Mutating a minibinder against ribosomal protein L17

The target is 50S ribosomal protein L17 from Candidatus Woesebacteria.

Target sequence: MRKKVFGKKLGRNRKSRNILFRSLAKETISHGSIKTTKAKAKAVLPELERLIGFVKDNSLVARREALGKLGNDKKAADALFKKYGALASSRNSGYVRITNLAPRRGDSAEMVSLSWVEMPEEEKKKNENVPNKNKRN

Starting binder sequence: EERVFKIILEEEGKPPVEYFVRISLDEDGWLRVRIIRKDGDEPDEFDIYFSPFGGELTEEAIERAKEVVENVIKELKKEFPSIVKAEFEEIN

A model of the two together, with the target as the first chain:
């Protein structure tokens, strides 16, 4: 009888890797942007684009597909459809931007910002309310 | 400054596997969440920076970061039924 094996490295097992990337996608939906390594951002980008495609479609089938892609997280799926209708309507593709950042100290990892090309109104207000000496930026 | 947590995952019939979770702010006030193998062999299992939280690692920021990790653990338990125990605790 073969032993069940949970891999010690989360990123090497396809199922656990998908869980980690789904978490990155959910945080991008929630915050409008994240920073991570370039490799992780490139892996997540197609999923984010597909998710906005479901928002654009906005059918019951599209909502079910988005829910499944988000691991049946209804809160995340509801946030997706609530926040990103305008972005989905503004264009046909290219919803997500990757911006290079300075290499990370310590390991010189290639770092990027992963963000929506148009921020939802809710995130714009949050960013303006963060304590920041230069509000006009 | 950072707060450190430990994840212990147990599969049926196997020794526990440990991960460290480090929650910190970067120099621009972004909240960073890392999941690292015990002993930090290489590389981070998970590494994300999200939304500026200001200049302090508040309890609100910590709870937000913990939610991210707790959701990952929840999904792992769903995907791998062989996981019979999962612990997530702050360590000193």
């Amino acid at each position: 009888m073969r032993k069940k094996v949970f891999g010690k490295k989360l990123g090497r097992n396809r199922k656990s890797r998908n869980i980690l990337f789904r978490s990155l996608a959910k945080e991008t939906i929630s915050h409008g942007s994240i920073k991570t390594t370039k490799a992780k951002a490139k892996a997540v980008l197609p999923e984010l684009e597909r998710l906005i495609g479901f928002v654009k479609d906005n059918s019951l089938v599209a909502r079910r597909e988005a829910l499944g892609k988000l691991g049946n997280d209804k809160k995340a799926a509801d946030a997706l459809f609530k926040k990103y209708g305008a972005l989905a309507s503004s264009r046909n593709s290219g919803y997500v931007r990757i911006t290079n950042l300075a290499p990370r100290r310590g390991d010189s990892a290639e770092m990027v910002s992963l963000s929506w090309v148009e921020m939802p109104e809710e995130e714009k207000k949050k960013n303006e309310n963060v304590p920041n000496k230069n509000k006009r930026n | 400054e950072e707060r450190v947590f430990k994840i212990i995952l147990e599969e049926e019939g196997k020794p526990p596997v440990e991960y460290f979770v480090r929650i910190s702010l970067d120099e621009d006030g972004w909240l960073r969440v890392r999941i690292i193998r015990k002993d930090g062999d290489e590389p981070d299992e998970f590494d994300i920076y999200f939304s500026p939280f200001g200049g302090e690692l508040t309890e609100e920021a910590i709870e937000r970061a913990k939610e991210v990790v707790e959701n990952v653990i929840k999904e792992l338990k769903k995907e791998f039924p062989s996981i019979v125990k999962a612990e997530f605790e702050e360590i000193n």

Every structure and every effect on binding described here comes from computer prediction, and none has been measured.

1. Would you keep the binder's Pro15Glu mutation or drop it? Result: Keep it; predicted binding improves. Position 15 lies in a loop, where neither proline nor glutamate makes lasting contact with the target. Added negative charge might suit a target so rich in lysine and arginine, but the contacts do not explain the gain. This variant becomes the best design so far.

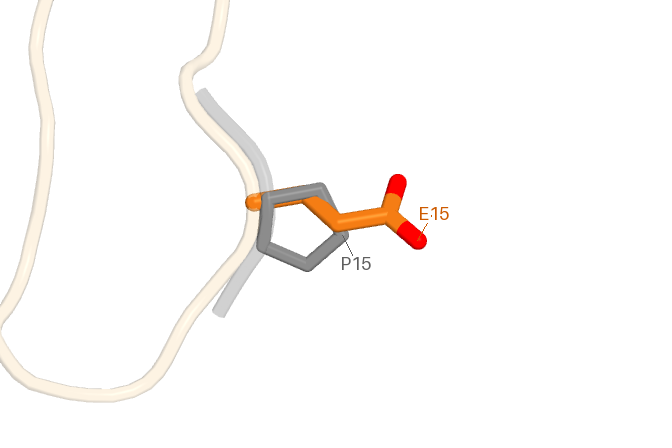
Pro15Glu, with the old side chain in gray and the new one in orange; target residues, blue in the close-ups, are too distant to appear here. Each close-up shows one of several predicted models, with close polar atoms joined by dashes; the text counts only contacts that most of the models share.

2. Would Phe50Ile, Ser51Lys and Arg64His together count as an affinity-maturing change? Result: Yes, they mature predicted affinity and are carried forward. On the fourth strand, Phe50 lay against target Glu27 and His31, while the smaller isoleucine rests on His31. In the next loop, lysine replaces serine's hydrogen bond to that histidine with a packing contact. On the helix, Arg64 had a salt bridge to target Glu27 and a hydrogen bond to target His31, and His64 hydrogen-bonds to both. The trio may fit this patch better, though no single mutation can take the credit.

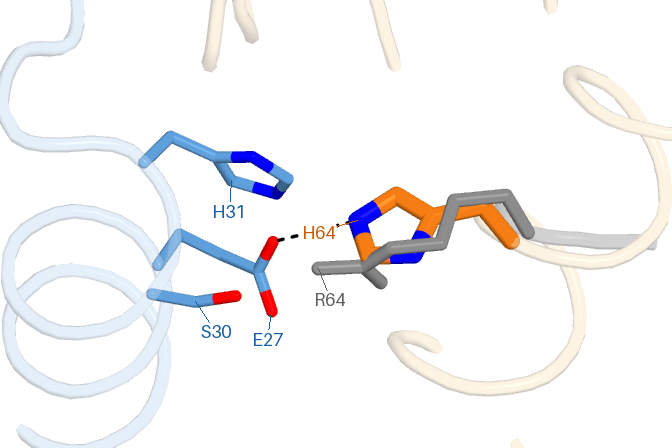
Arg64His beside target Glu27, Ser30 and His31.

3. Would you expect Lys14Gly to help this binder engage the target? Result: No, predicted engagement seems unaffected. This loop lysine only grazes target Val5 and Phe6, and glycine makes no lasting contact, so there was probably little to lose. The best design so far keeps Lys14.

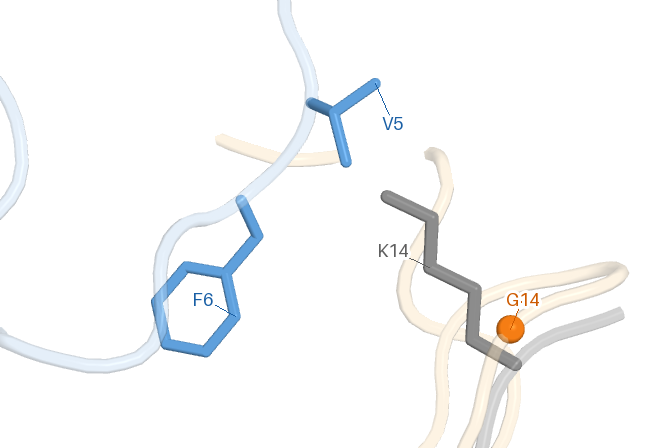
Lys14Gly near target Val5 and Phe6.

4. Is Leu76Asp something I'd regret ordering? Result: Probably; predicted binding gets much worse. From the binder's helix, Leu76 nestles against target Leu10, Ser16 and Ile19. Aspartate instead forms a salt bridge with target Arg12, the binder shifts, and its Tyr19 loses hold of target Lys8 and Leu10. A new salt bridge apparently cannot pay for putting a charge in a largely hydrophobic site. Leu76 stays.

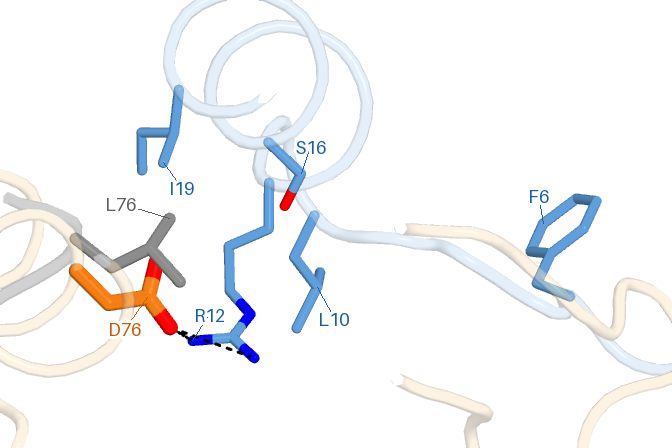
Leu76Asp among target Phe6, Leu10, Arg12, Ser16 and Ile19.

5. Is the effect of Glu45Pro on affinity positive, negative, or null? Result: Positive, by prediction. In the loop before the fourth strand, Glu45 lay against target Lys9 and Leu10 and hydrogen-bonded to the backbone of Leu10 and Gly11. Proline keeps only the contact with Leu10. Elsewhere, however, binder Glu11 and Tyr19 gain hydrogen bonds to the backbone of target Gly7 and Leu10, respectively, and binder Val72 meets target Leu20. The compact, rigid ring may let this stretch of the target settle against the binder. Pro45 joins the best design so far.

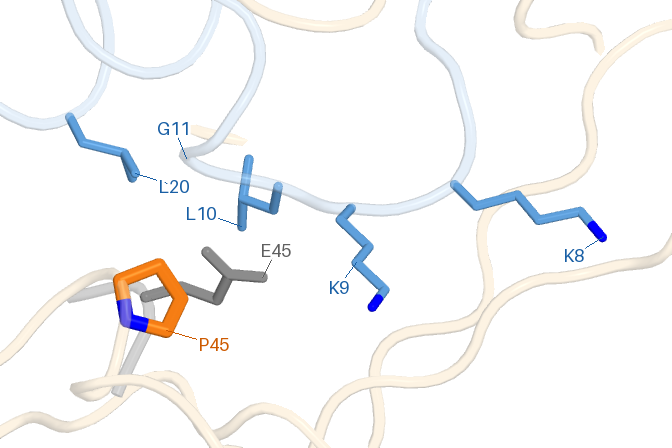
Glu45Pro with target Lys8, Lys9, Leu10, Gly11 and Leu20.

6. Would you keep or drop a variant with Glu11Lys, Trp30Tyr and Ile35Val? Result: Drop it; predicted binding suffers badly. On the first strand, Glu11 lay against target Phe6 and hydrogen-bonded to the backbone of Phe6 and Gly7, all of which lysine gives up. On the third strand, Tyr30 still rests on target Lys35, but the shorter Val35 only brushes target Leu10. The charge reversal is a likely culprit, since lysine cannot accept hydrogen bonds as a carboxylate does, but the three effects are not separated.

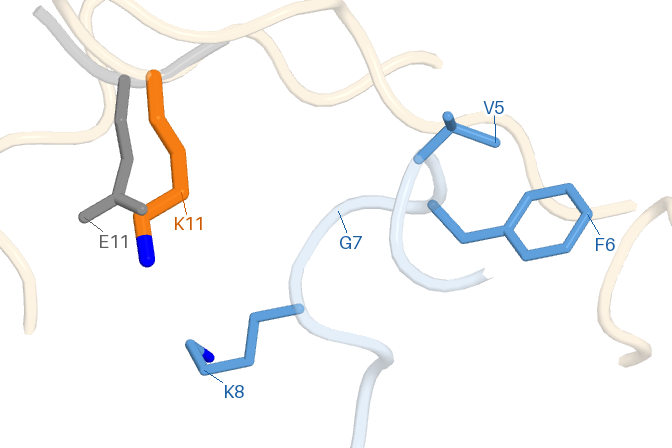
Glu11Lys beside target Val5, Phe6, Gly7 and Lys8.

7. Would Leu9Lys, Glu27Lys and Phe46Lys together mature affinity? Result: No, they severely erode predicted affinity and are discarded. Leu9, on the first strand, had leaned on target Phe6, and Phe46, on the fourth, had covered target Leu20, Ser23 and Leu24. The binder's Glu27, in a loop, merely skimmed target Arg105. None of the lysines holds a contact, and the binder moves. Lost hydrophobic packing and added positive charge against a basic target could both contribute.

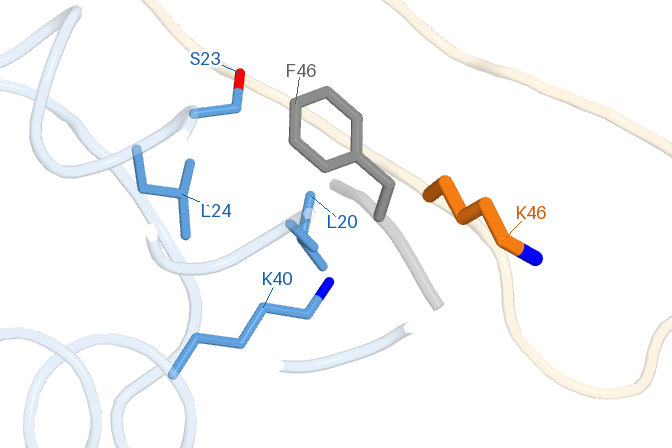
Phe46Lys with target Leu20, Ser23, Leu24 and Lys40.

8. Would you expect Lys78Tyr to help engagement? Result: No, it is predicted to hinder engagement greatly, so Lys78 remains. This helix position is peripheral: lysine just reaches target Gly71 and Asn72, and tyrosine just reaches Asn72. Yet binder Glu11 loses its grip on target Phe6 and Gly7. That loss may matter, but the local contacts do not explain why it happens.

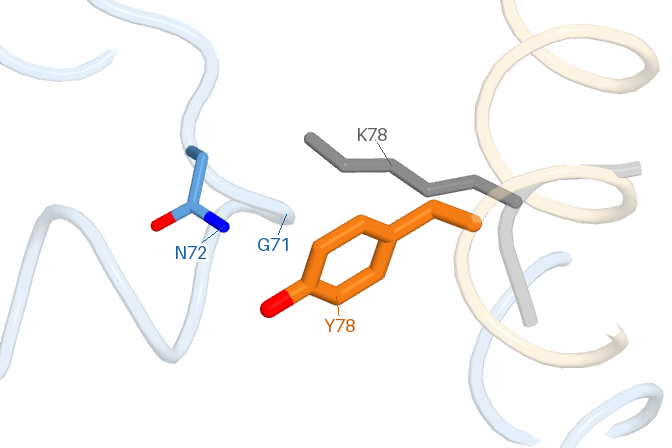
Lys78Tyr near target Gly71 and Asn72.

9. Would I regret ordering Pro45Tyr? Result: Probably; modelled binding falls sharply, and the variant is set aside. Tyrosine rests on target Leu10 as proline did, and binder Glu42 even gains a salt bridge with target Lys9. The contacts offer no clear reason for the fall, which suggests that proline's value lies in how it shapes the loop.

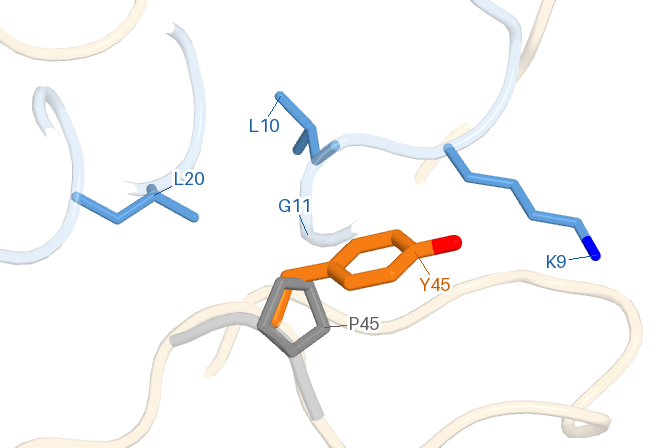
Pro45Tyr with target Lys9, Leu10, Gly11 and Leu20.

10. Is the combined effect of Val4Asn, Ile50Phe and Lys51Gly positive, negative, or null? Result: Negative for predicted affinity, so none is kept. Position 4, on the first strand, has no lasting target contact before or after. Phe50 lies against target Glu27 and His31, as Ile50 does in the best design so far, while Gly51 gives up a faint touch on His31. These interface changes are small. Asparagine and glycine might instead unsettle the binder's own fold, but the cause is not isolated.

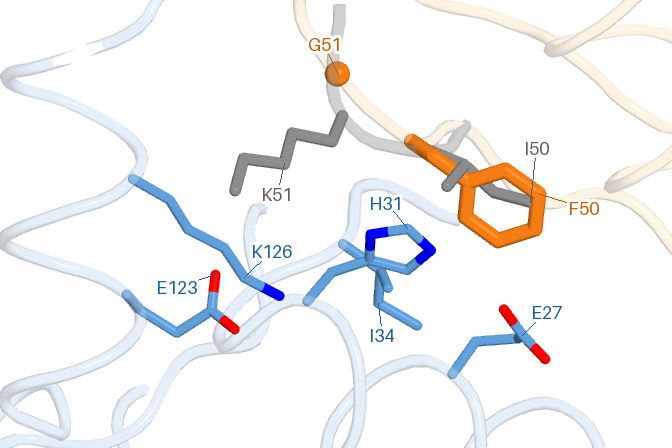
Ile50Phe and Lys51Gly with target Glu27, His31, Ile34, Glu123 and Lys126.

11. Would you keep or drop Ile48Trp, Lys78Asn and Pro81Asp as a set? Result: Drop them; predicted binding suffers. On the fourth strand, Ile48 fits against target Leu24, Glu27 and Ile34. Tryptophan lies instead across Leu20, Ser23 and Leu24, hydrogen-bonding to Ser23. Asn78 lacks the lysine's faint contacts, while Asp81, in a loop, meets target Lys3 and pairs its backbone with target Lys4. Meanwhile, binder Tyr19 loses its hydrogen bonds to the target backbone. The bulky ring may disturb the fit, though its partners could share the blame.

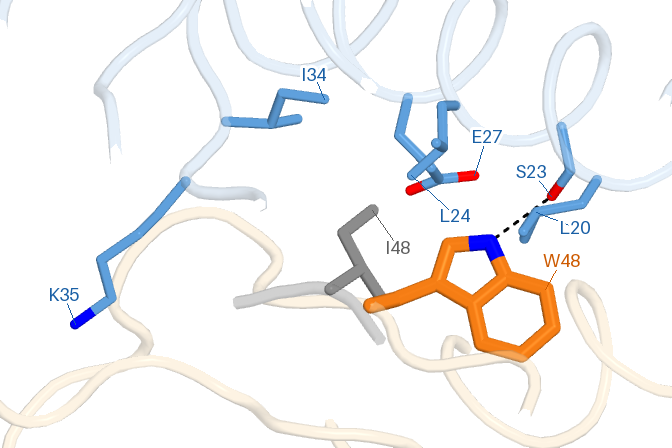
Ile48Trp among target Leu20, Ser23, Leu24, Glu27, Ile34 and Lys35.

12. Would Asp47Glu, Ile48Glu and Ile83Leu together be considered affinity-maturing? Result: No, computed affinity erodes steeply, and they are rejected. On the fourth strand, Glu47 keeps aspartate's salt bridge to target Arg104 but loses the backbone hydrogen bond to target Thr36. Glu48 hydrogen-bonds to target Ser23, but leaves Ile34 and brings its charge close to the target's Glu27. Leu83, in a loop, still touches target Phe6. Repulsion and poorer packing at position 48 are plausible causes, though not tested alone.

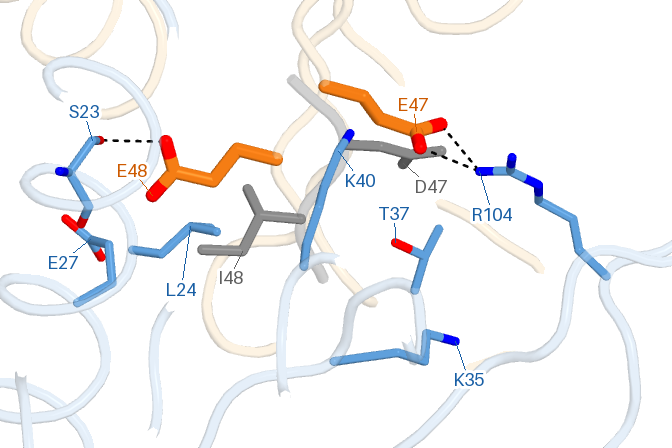
Ile48Glu and Asp47Glu with target Ser23, Leu24, Glu27, Lys35, Thr37, Lys40 and Arg104.

13. Would you expect Tyr19Trp, Asp47Trp and Glu75Tyr to help the binder engage? Result: No, they are predicted to hinder it greatly and are not carried forward. On the second strand, Trp19 lies against target Leu10 and Gly11 but lacks tyrosine's hydrogen bonds to the backbone of Lys8 and Leu10. Trp47 trades the salt bridge with target Arg104 for packing. On the helix, Tyr75 reaches more of the target, hydrogen-bonding to Lys26 and Asp73, but forfeits glutamate's salt bridges to Arg22 and Lys26. Taken together, aromatic bulk seems a poor substitute for well-placed polar groups.

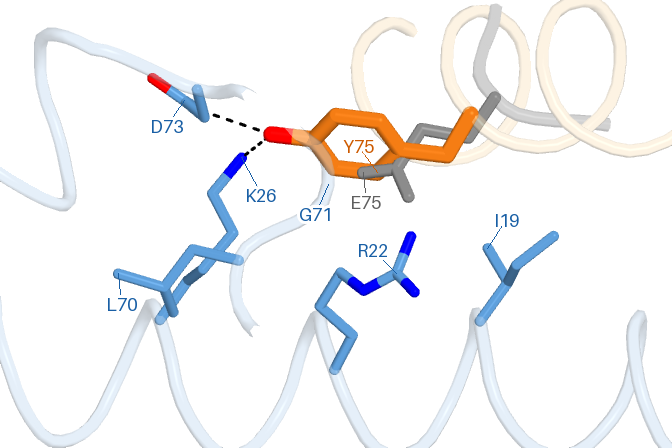
Glu75Tyr with target Ile19, Arg22, Lys26, Leu70, Gly71 and Asp73.

14. Is Glu11Tyr an order I'd regret? Result: Probably; predicted binding is far weaker, so Glu11 stays. Like lysine earlier, tyrosine fails to hold target Phe6 and Gly7. The binder shifts, its Leu9 leaves target Phe6, and its Val17 and Tyr19 let go of target Lys8. Because this mutation stands alone, it is better evidence that the glutamate anchors the target's N-terminal stretch.

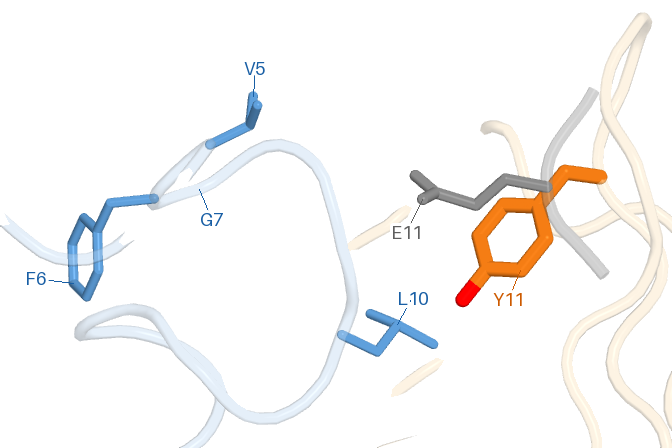
Glu11Tyr beside target Val5, Phe6, Gly7 and Leu10.

15. Is the effect of Phe46Leu on affinity positive, negative, or null? Result: Essentially null in the prediction, and Phe46 is retained. Leucine makes only light contact with target Leu20, Ser23 and Leu24, which the ring covered, but neighboring binder Pro45 now reaches Leu20. A smaller hydrophobic side chain seems tolerable here, perhaps because the proline takes up the slack.

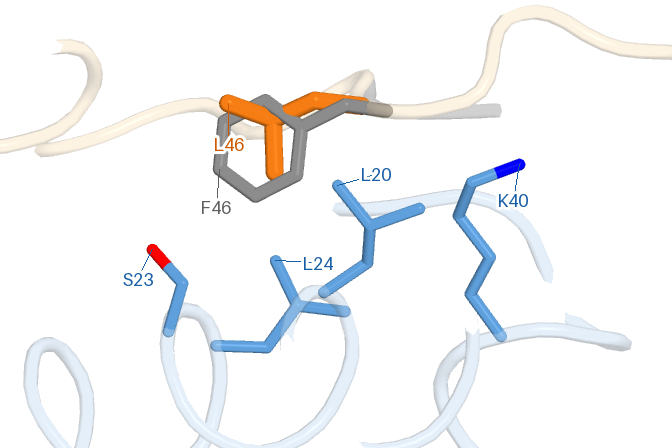
Phe46Leu with target Leu20, Ser23, Leu24 and Lys40.

16. Would you keep the Pro45Arg variant or drop it? Result: Drop it; predicted binding suffers heavily. Arginine leaves target Leu10 and forms a salt bridge with target Asp107, but sits near the like-charged target Arg104. Binder Asp47 also loses its backbone hydrogen bond to target Thr36. Repulsion may add to the damage, but since glutamate and tyrosine also fare worse than proline, loop shape is the likelier common factor.

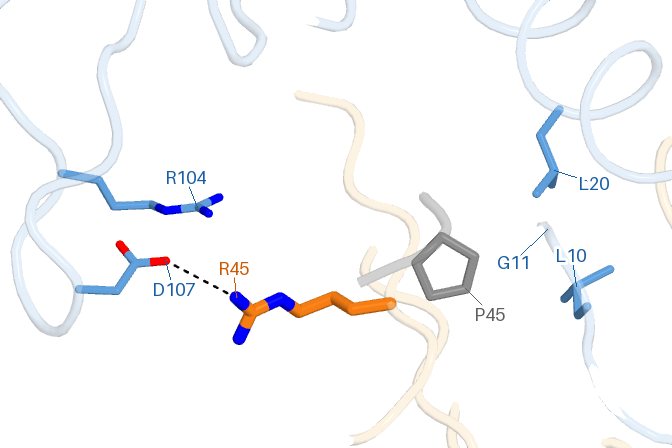
Pro45Arg with target Leu10, Gly11, Leu20, Arg104 and Asp107.

The overall best design is variant 5, which carries Pro15Glu, Glu45Pro, Phe50Ile, Ser51Lys and Arg64His. It is predicted to bind far better than the starting design, with a confidently modelled interface.

Final binder sequence: EERVFKIILEEEGKEPVEYFVRISLDEDGWLRVRIIRKDGDEPDPFDIYIKPFGGELTEEAIEHAKEVVENVIKELKKEFPSIVKAEFEEIN

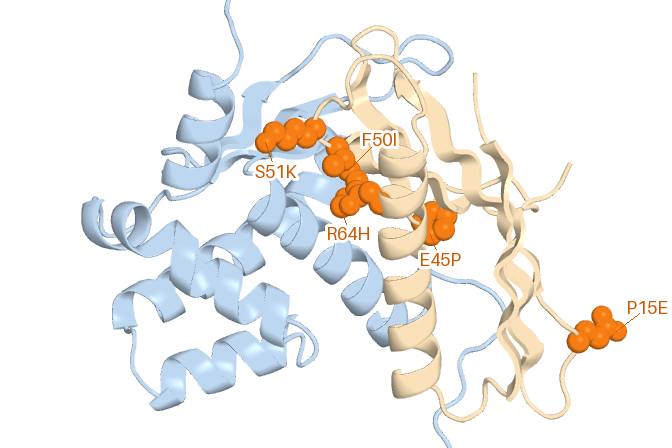
The final complex, with the target in pale blue, the binder in pale orange and side chains that differ from the start as orange spheres.

The predictions favor a binder that holds the target's N-terminal stretch, using Glu11 and Tyr19 to hydrogen-bond to its backbone and Pro45 to rest on target Leu10. They favor hydrophobic side chains at binder positions 9, 46, 48 and 76, facing target Phe6, Leu10, Ile19, Leu20, Leu24 and Ile34, with either phenylalanine or leucine serving at 46. Binder Tyr49, never mutated, pairs its backbone with target Lys35.

Around this core, the predictions favor acidic Asp47 and Glu75 opposite target Arg104, Arg22 and Lys26, and the set of Ile50, Lys51 and His64 near target Glu27 and His31, though these were only tested in combinations. Glu15 is favored without any direct contact. The changes to avoid are charges in the hydrophobic sites, replacements for Glu11 or Pro45, tyrosine at 78, and large aromatics that gain contact at the expense of existing hydrogen bonds and salt bridges.